# Editing a helical minibinder against CarD

The starting design is a minibinder of 68 residues, folded as two helices joined by a short loop. It lies across two regions of its target, the bacterial RNA polymerase-binding transcription factor CarD. All structures and binding outcomes here are computational predictions, with no experimental measurement behind them.

Target sequence: MAEFHVGDKAVYPGYGVAEITGIENREISGTEQRFYVLRVLGKDMTLMVPMSNADSVGLRNLIGKPEVDEVFEVLRKRGEKISTATWNRRYREYMEKVRTGSLTEIATVMRDLCLLRSDKDLSYGERNMLETARALLVQELALAKGDAEDAVEAEIEALFG

Starting binder: QDAFEKLYREWLEFNKKFKKELKRLFEKAAKEDGDDEFVELMDELYAEWDKFMEYYSKRWQEIKKAEQ

Co-folded model of the target and the binder:
């Protein structure tokens, strides 16, 4: 279980990168509970997450440089068998990855949808999911690489022609 | 009144309700492969999640401001 300190950056799945701005102790019905206070970068949103629920909400560390390479390996990979499950099961799996998954899982969703798009028109839901996955991926990669989001987006787009 | 405890209880209750509704939709999907209906219901459920999180953020900030 990862622990965060004030000043750390964390990823809140589905919302992107946040900064730990505080840790609050509160008494709830006689029992002390500890909470992370998160400020979501780029949004006017502050979240309070019970430390006991941090794992269940999927709060995680920002990726490091070796993981950046891993993410790009996922994006470049071709010939992997895309799930043959029904559309509803596939959509559910993709949504779970985007809303709760690691960055490599989000990259898998983006890759799969980009490749599917080259073969067939995407449904509205698939297009929305692709855009969400792209935004999350670009934000975290840019911070991890120390690059502008525009540069990262261009780098990723070059992988899919 | 303890506004913070009330908000924490709201957060707990919302998470419980969300997980229950998500499970119900997955069970419905196992019986049907109706692309548009399932996708729309999933999108609506996650929109409710996002709306609650905005409310939660705003409410917490109000509580902190009042505690100053």
């Amino acid at each position: 279980m990862a622990e965060f300190h004030v000043g750390d950056k964390a990823v809140y799945p589905g919302y992107g990168v946040a900064e730990i701005t505080g840790i609050e102790n509160r008494e709830i019905s006689g029992t002390e509970q500890r909470f992370y206070v998160l400020r979501v970068l780029g949004k006017d949103m502050t979240l309070m997450v019970p430390m006991s629920n941090a794992d269940s909400v999927g709060l995680r560390n920002l990726i490091g440089k070796p993981e950046v390479d891993e993410v790009f390996e996922v994006l470049r990979k071709r010939g992997e068998k895309i799930s043959t499950a029904t559309w509803n099961r596939r959509y559910r799996e993709y949504m779970e990855k985007v809303r709760t998954g690691s960055l490599t899982e989000i990259a898998t969703v983006m890759r799969d949808l980009c490749l599917l798009r080259s073969d067939k028109d995407l449904s509205y839901g698939e297009r929305n999911m692709l855009e969400t996955a792209r935004a999350l991926l670009v934000q975290e990669l840019a911070l991890a690489k120390g690059d502008a989001e525009d540069a990262v987006e261009a780098e990723i787009e070059a992988l899919f022609g | 009144q303890d506004a913070f405890e009330k908000l924490y209880r709201e957060w707990l209750e919302f998470n419980k309700k969300f997980k229950k509704e998500l499970k119900r939709l997955f069970e419905k999907a196992a019986k049907e492969d109706g692309d548009d209906e399932f996708v729309e219901l999933m999108d609506e459920l996650y929109a409710e999640w996002d709306k609650f999180m905005e409310y939660y953020s705003k409410r917490w900030q109000e509580i902190k401001k009042a505690e100053q």

The binder's two ends rest on a strand-rich region of CarD. There its Phe4, Tyr8, Trp11 and Trp60 cover a largely hydrophobic surface that includes the target's Ile28, Phe35, Met48 and Pro50. Its middle meets a helical region, where binder Phe26, Phe38, Val39, Met42 and Tyr46 sit along the target's stretch from Trp87 to Arg99.

Each round edits the current lead, meaning the best binder so far, and is judged against it.

## Helix 2 and the connecting loop

Round 1. Which binds CarD more strongly, the Ser57→Tyr variant or the starting design?

Prediction: The starting design, which stays the lead. Its Ser57, in helix 2, nestles against the target's Thr46 and hydrogen-bonds to that residue's backbone. The tyrosine variant cannot be placed reliably. A large ring probably does not fit where a small hydroxyl reaches the edge of a strand.

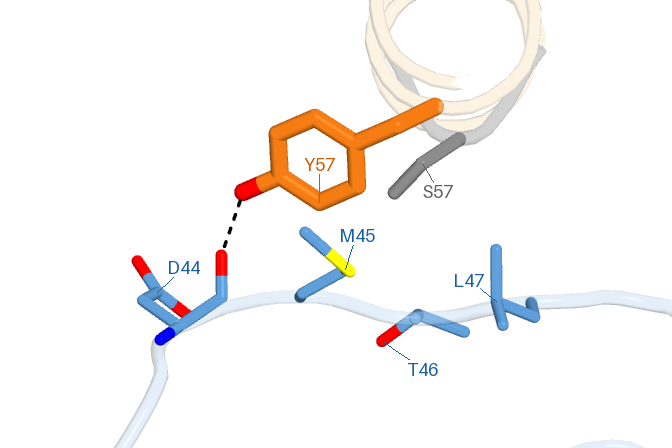
Ser57→Tyr beside CarD's Asp44, Met45, Thr46 and Leu47, with the old side chain gray, the new one orange and target residues blue. Here and below, any dashes link polar atoms that lie close in one sampled model; the text goes by what most predictions agree on, which may be fewer bonds.

Round 2. Is there any binding penalty from Glu67→Ile?

Prediction: Yes, there is a penalty. Near the end of helix 2, Glu67 forms a salt bridge with CarD's Arg26, which the uncharged isoleucine only grazes. Binder Lys64 also stops packing against the target's Glu24, and binder Asp35 leaves the target's Trp87. The missing charge pair is the likeliest cause.

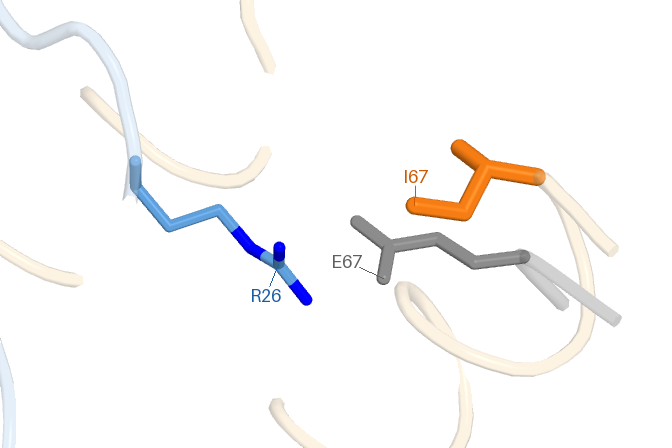
Glu67→Ile next to CarD's Arg26.

Round 3. Is Asp33→Ser bad news for binding?

Prediction: Yes, very bad news. The loop residue Asp33 only brushes CarD's Thr86, Trp87 and Asn88, yet the serine variant has no dependable binding position. Such faint contacts do not explain the loss, though the aspartate may help shape the loop.

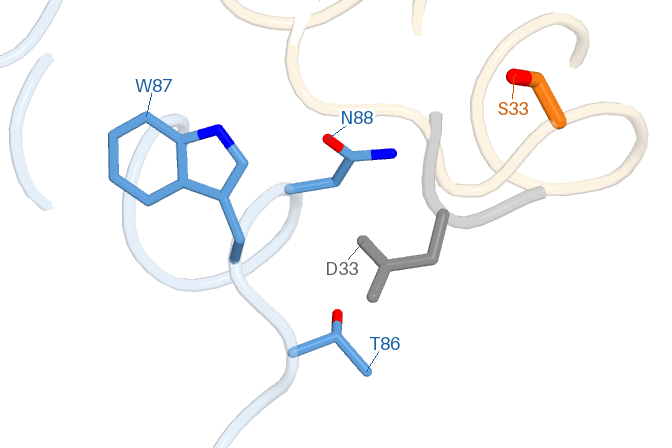
Asp33→Ser, overlaid on the earlier pose, near CarD's Thr86, Trp87 and Asn88.

Round 4. Does Tyr56→Ser + Lys58→Arg + Trp60→Tyr raise binding?

Prediction: No, it lowers it sharply. In the lead, Tyr56 lies against CarD's Met48 and hydrogen-bonds to its backbone, Trp60 covers the target's Val37, Thr46 and Met48, and Lys58 has no lasting partner. The variant's placement is uncertain. Shrinking two neighboring aromatics might uncover too much surface, but no one edit can be blamed.

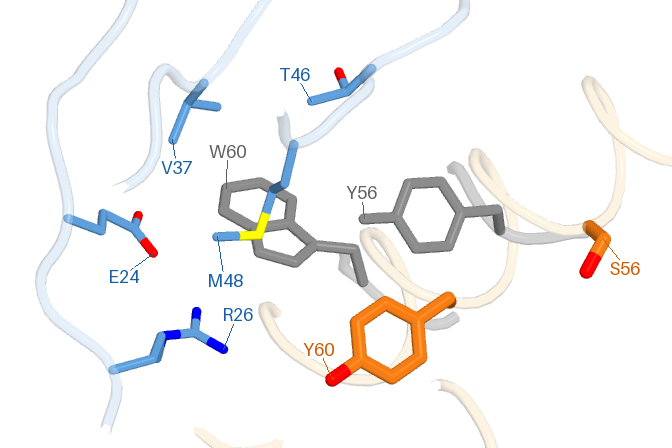
Trp60→Tyr and Tyr56→Ser by CarD's Glu24, Arg26, Val37, Thr46 and Met48.

Round 5. Does Glu32→Tyr + Asp43→Ile + Tyr56→Phe do anything to binding?

Prediction: Yes, it weakens it greatly. All three original residues make hydrogen bonds to CarD: Glu32 through its backbone to Asn88, Asp43 to Tyr91, and Tyr56 to the backbone of Met48. Isoleucine and phenylalanine lack the polar groups for the last two. That may contribute, but no convincing complex emerges to show it.

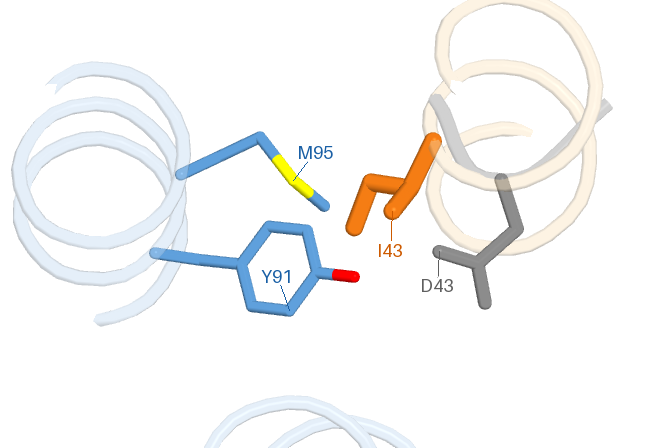
Asp43→Ile, overlaid on the earlier pose, near CarD's Tyr91 and Met95.

Round 6. How does Trp60→Tyr alone rank against the current lead?

Prediction: The variant appears stronger and becomes the lead. Tyrosine keeps the tryptophan's packing on CarD's Val37, Thr46 and Met48, and adds both packing and a hydrogen bond with the target's Glu24. A ring tipped with a hydroxyl seems to suit this border between nonpolar surface and an acid.

Elsewhere, binder Leu7 reaches target Met48 and binder Phe26 reaches target Glu96, while the loop loses contacts with target Trp87 and Asn88. Evidently this edit does not by itself account for round 4.

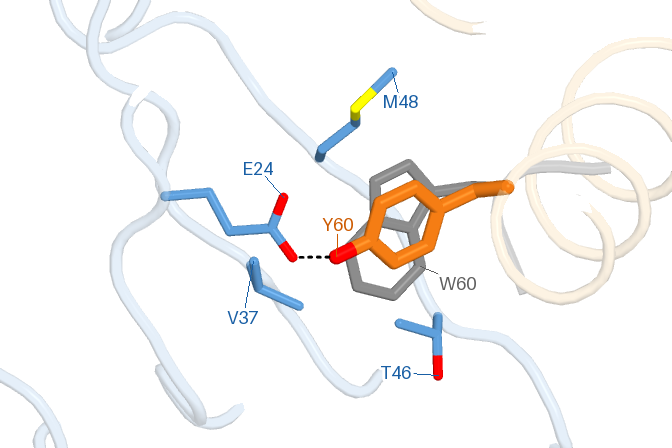
Trp60→Tyr among CarD's Glu24, Val37, Thr46 and Met48.

## Around the turn and along helix 1

Round 7. Does Phe26→Tyr + Glu32→Ala + Val39→Ala carry a binding penalty?

Prediction: None, and no bonus either, so the lead is unchanged. In helix 1, Tyr26 keeps the phenylalanine's packing on CarD's Arg92 and Glu96 and adds a hydrogen bond to the latter. Ala32 restores the backbone bond to target Asn88, which needs no particular side chain. Ala39 still meets target Tyr91 and also touches Trp87. Binder Leu7 slips off target Met48, and the gains and losses may simply cancel.

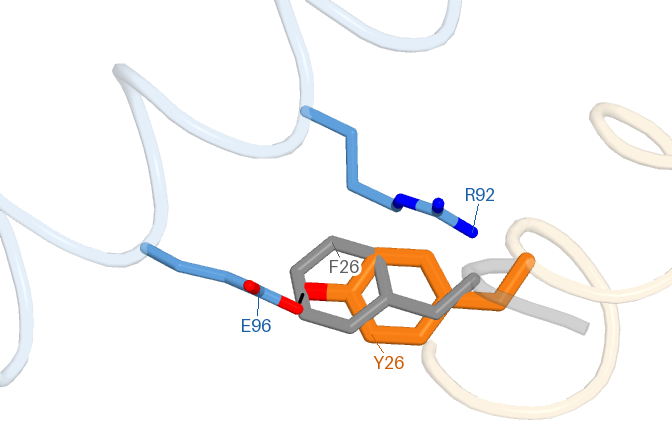
Phe26→Tyr beside CarD's Arg92 and Glu96.

Round 8. Should Asp36→Gly be taken as bad news for binding?

Prediction: Yes, the loss is large. Asp36, at the start of helix 2, has only a glancing contact with CarD's Asn88, and the glycine variant finds no reliable position. That contact explains little. Aspartate often stabilizes the first turn of a helix, so flexible glycine may loosen the binder's own structure.

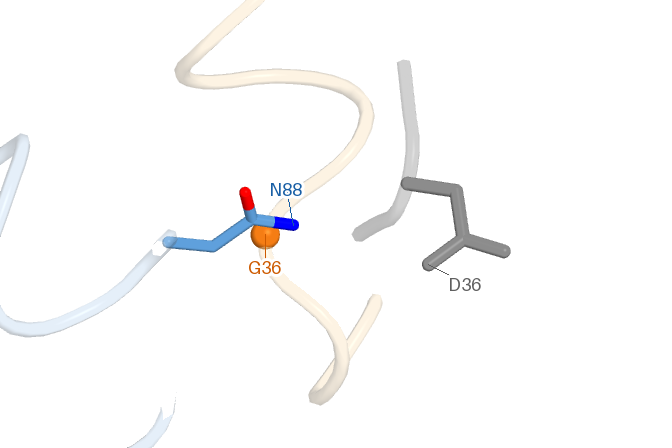
Asp36→Gly, overlaid on the earlier pose, near CarD's Asn88.

Round 9. Does binding rise with Phe4→Tyr + Arg9→Leu + Glu67→Pro?

Prediction: It doesn't; it falls. Tyr4 gains a hydrogen bond to CarD's Arg26 and still meets Met48, but gives up the phenylalanine's packing on the target's Ile28 and Phe35. Leu9 cannot make the arginine's hydrogen bond to target Ser29. Pro67 drops the salt bridge to target Arg26, and binder Leu7, Ser57 and Tyr60 each lose some packing. The result agrees with round 2, although any of the three edits could contribute.

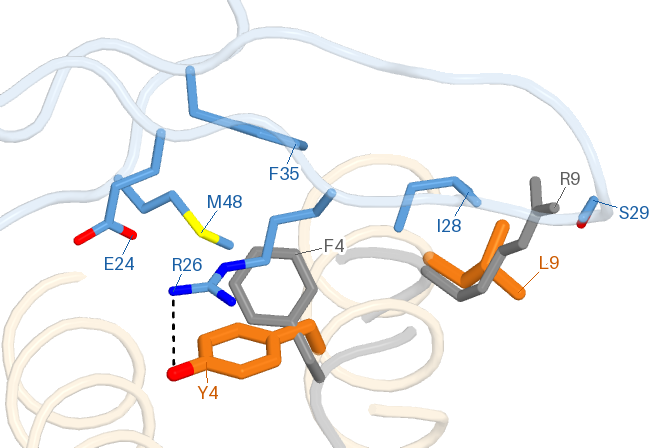
Phe4→Tyr and Arg9→Leu near CarD's Arg26, Ile28, Ser29, Phe35 and Met48.

Round 10. Does Ala30→Asp affect binding at all?

Prediction: Not really; it is neutral and is not kept. Ala30, late in helix 1, hardly reaches CarD's Arg92, whereas aspartate forms salt bridges with both Arg89 and Arg92. Binder Asp33 also settles against target Thr86, and binder Met42 against target Met95. The charges match well, but exposed salt bridges may gain little more than it costs to displace the water around them.

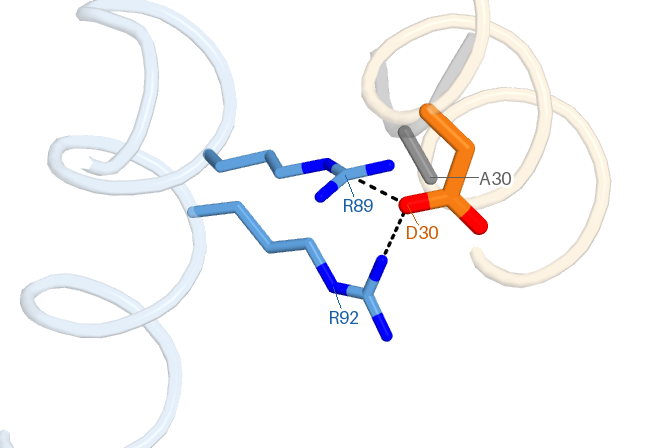
Ala30→Asp with CarD's Arg89 and Arg92.

## The binder's tips and aromatic contacts

Round 11. Which binds more strongly, Gln1→Phe + Val39→Trp + Lys64→Asn or the current lead?

Prediction: The current lead. Phe1 replaces a residue with no regular partner and only skims CarD's Ser29. Trp39 keeps the valine's contact with target Tyr91 and extends to Tyr124 and Gly125, but binder Asp43 loses its hydrogen bond to Tyr91. Asn64 gives up the lysine's packing and salt bridge with target Glu24. Those polar losses plausibly outweigh the extra surface covered, even with the lysine's positive charge removed from beside target Arg26.

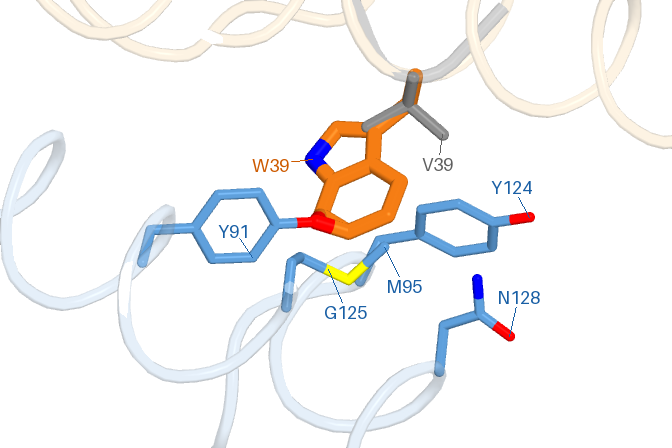
Val39→Trp, with the old binder overlaid on the new pose, near CarD's Tyr91, Met95, Tyr124 and Gly125.

Round 12. Is any penalty attached to Gln1→Arg?

Prediction: Yes, a heavy one. Gln1, at the binder's very tip, has no persistent contact with CarD, yet the arginine variant cannot be positioned with confidence. The contacts offer no explanation.

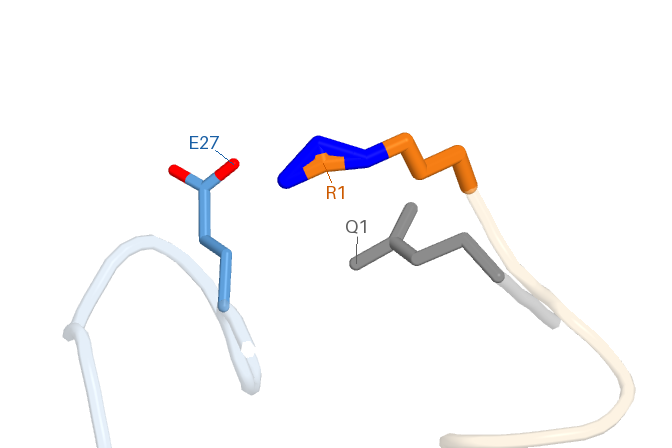
Gln1→Arg, overlaid on the earlier pose, near CarD's Glu27.

Round 13. Would Gln1→Met + Phe26→Tyr + Tyr56→Ser be bad news for binding?

Prediction: No, it is good news, and all three edits join the lead. Met1 stays clear of CarD, as the glutamine does. Tyr26 keeps its hold on target Arg92 but not on Glu96. Ser56 gives up the tyrosine's packing on target Leu47 and Met48, along with its hydrogen bond. With contacts lost rather than gained, the improvement is unexplained.

The lead now has both Ser56 and Tyr60, so that pair is tolerated. Suspicion for round 4 shifts toward Lys58→Arg, though the surrounding sequence differs and that edit has not been isolated.

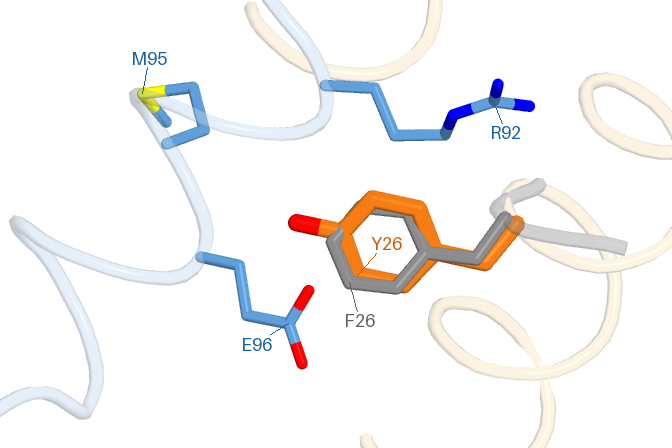
Phe26→Tyr by CarD's Arg92, Met95 and Glu96.

Round 14. Does Trp11→His increase binding?

Prediction: No, it reduces it severely. In helix 1, Trp11 spreads across CarD's Pro50, Asn53 and Val57. The histidine variant has no well-defined place on the target. Its smaller, more polar ring probably cannot cover the proline and valine as the tryptophan does.

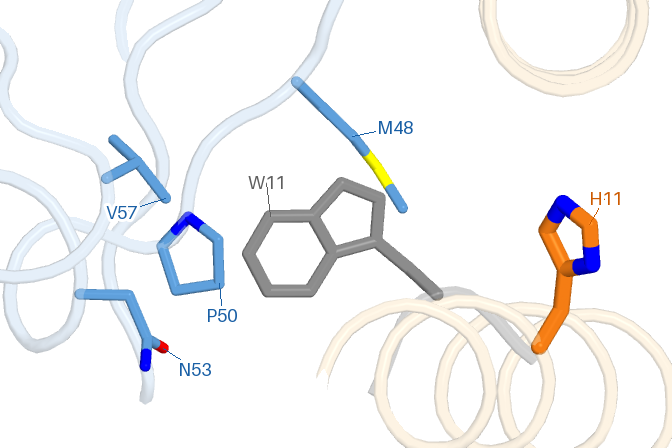
Trp11→His, overlaid on the earlier pose, near CarD's Met48, Pro50, Asn53 and Val57.

Round 15. Does Glu5→Tyr + Trp49→Phe + Glu67→Gln make any difference to binding?

Prediction: Yes, it makes it far weaker. In the lead, Glu5 leans on CarD's Ile28, Trp49 both packs against and hydrogen-bonds to the target's Tyr15, and Glu67 pairs with the target's Arg26. Phenylalanine has no ring nitrogen to donate that hydrogen bond, and glutamine has no charge. Either could matter, as could the bulk of Tyr5, but the complex is too uncertain to tell.

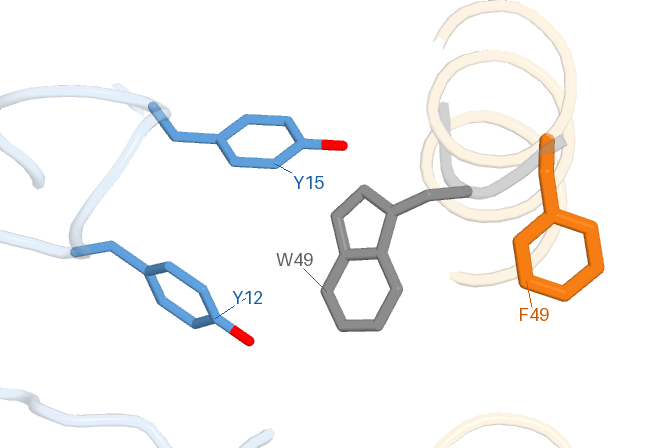
Trp49→Phe, overlaid on the earlier pose, near CarD's Tyr12 and Tyr15.

## Facing the target's helices

Round 16. Where does Asn15→Arg + Ala30→Asp + Phe38→Val rank against the current lead?

Prediction: The variant looks stronger and takes over as the lead. Where Asn15 has no steady partner, the longer arginine hydrogen-bonds to CarD's Ser56. Asp30 again pairs with the target's Arg89 and Arg92. Val38 gives up the phenylalanine's packing on target Tyr91 and Arg92 and only brushes Asn88.

Binder Ala29 and Glu32 now engage target Asn88, and binder Asp33 meets target Thr86, while binder Met42 and Met53 each lose some packing. The smaller valine may let the turn settle closer. Since Ala30→Asp alone is neutral in round 10, the gain probably depends on its companions or on the changed lead.

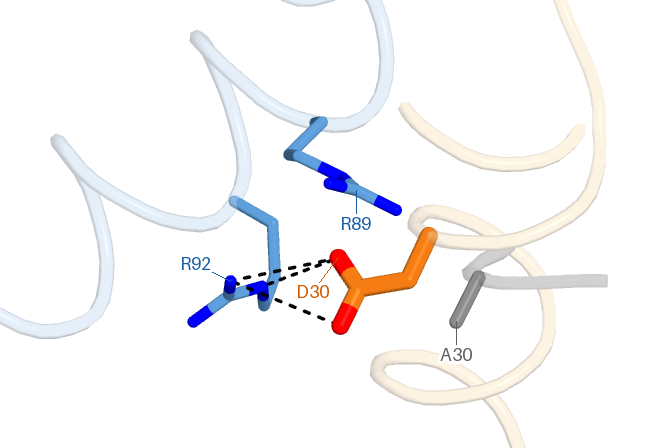
Ala30→Asp facing CarD's Arg89 and Arg92.

Round 17. Does binding pay a penalty for Asp30→Leu + Tyr46→Glu + Glu67→Phe?

Prediction: Yes, a steep one. Leu30 and Phe67 remove the acids that pair with CarD's Arg89, Arg92 and Arg26. Glu46 replaces a ring lying on the target's Met95 and Arg99 with a charge poorly suited to methionine. No trustworthy arrangement emerges, and the loss cannot be divided among the edits.

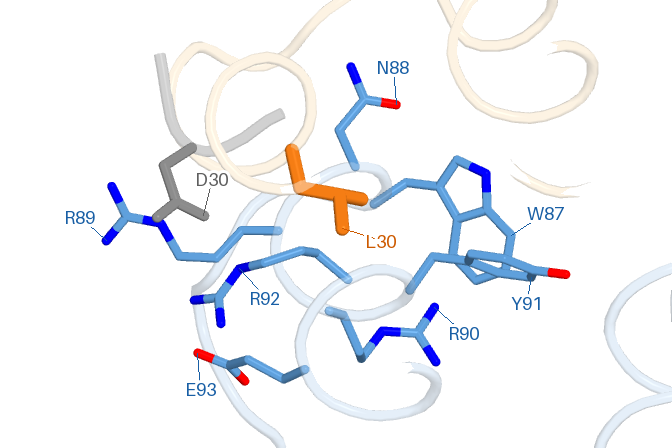
Asp30→Leu, overlaid on the earlier pose, beside CarD's Asn88, Arg89 and Arg92.

Round 18. Is Glu44→Arg bad news for binding?

Prediction: No, neither good nor bad, and the lead keeps Glu44. Neither side chain at this helix 2 position makes lasting contact with CarD, which probably explains why reversing the charge matters so little. Farther off, binder Phe4 loses its packing on target Glu24 without evident cost.

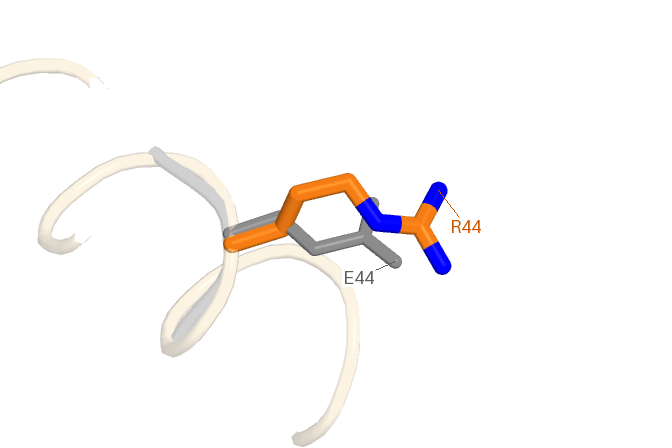
Glu44→Arg, with no target residue close enough to be drawn.

## The resulting complex

The best design is the lead from round 16, which carries Gln1→Met + Asn15→Arg + Phe26→Tyr + Ala30→Asp + Phe38→Val + Tyr56→Ser + Trp60→Tyr. It is predicted to bind far better than the starting design, and its interface is modelled with confidence.

Final binder: MDAFEKLYREWLEFRKKFKKELKRLYEKADKEDGDDEVVELMDELYAEWDKFMEYSSKRYQEIKKAEQ

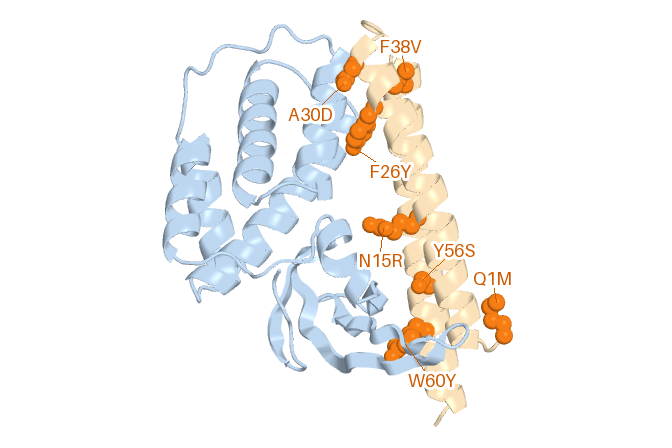
The whole final complex, with CarD pale blue, the binder pale orange and the side chains that differ from the start as orange spheres.

## What CarD wants from a binder

On and beside CarD's strands, the predictions favor aromatic cover edged with polar contacts. Binder Phe4, Leu7, Tyr8 and Trp11 cover the surface formed by target Ile28, Phe35, Met48 and Pro50, and the large ring at position 11 looks especially important. Tyr60 supplies the only gain from a single edit, packing while it hydrogen-bonds to target Glu24. Position 57 suits a small hydroxyl that can reach the backbone of target Thr46. Binder Glu67 and Lys64 complement target Arg26 and Glu24, and every variant that replaces either is predicted to bind more weakly.

On CarD's helices, the favored design sets Tyr26, Val39, Met42 and Tyr46 along the target's Tyr91, Arg92, Met95 and Arg99. Binder Asp43 hydrogen-bonds to target Tyr91, and binder Asp50 meets target Tyr15 and Arg99. Asp30 matches the target's Arg89 and Arg92, while Arg15 reaches its Ser56, though both help only as part of a group of edits. The binder can do without aromatic rings at positions 38 and 56.

The predictions argue against a bulky ring at binder position 57, histidine at 11, loss of the acid at 67 and arginine at 1. They also favor keeping Asp33 and Asp36 at the turn, where edits are computed to be very costly despite only faint contact with CarD.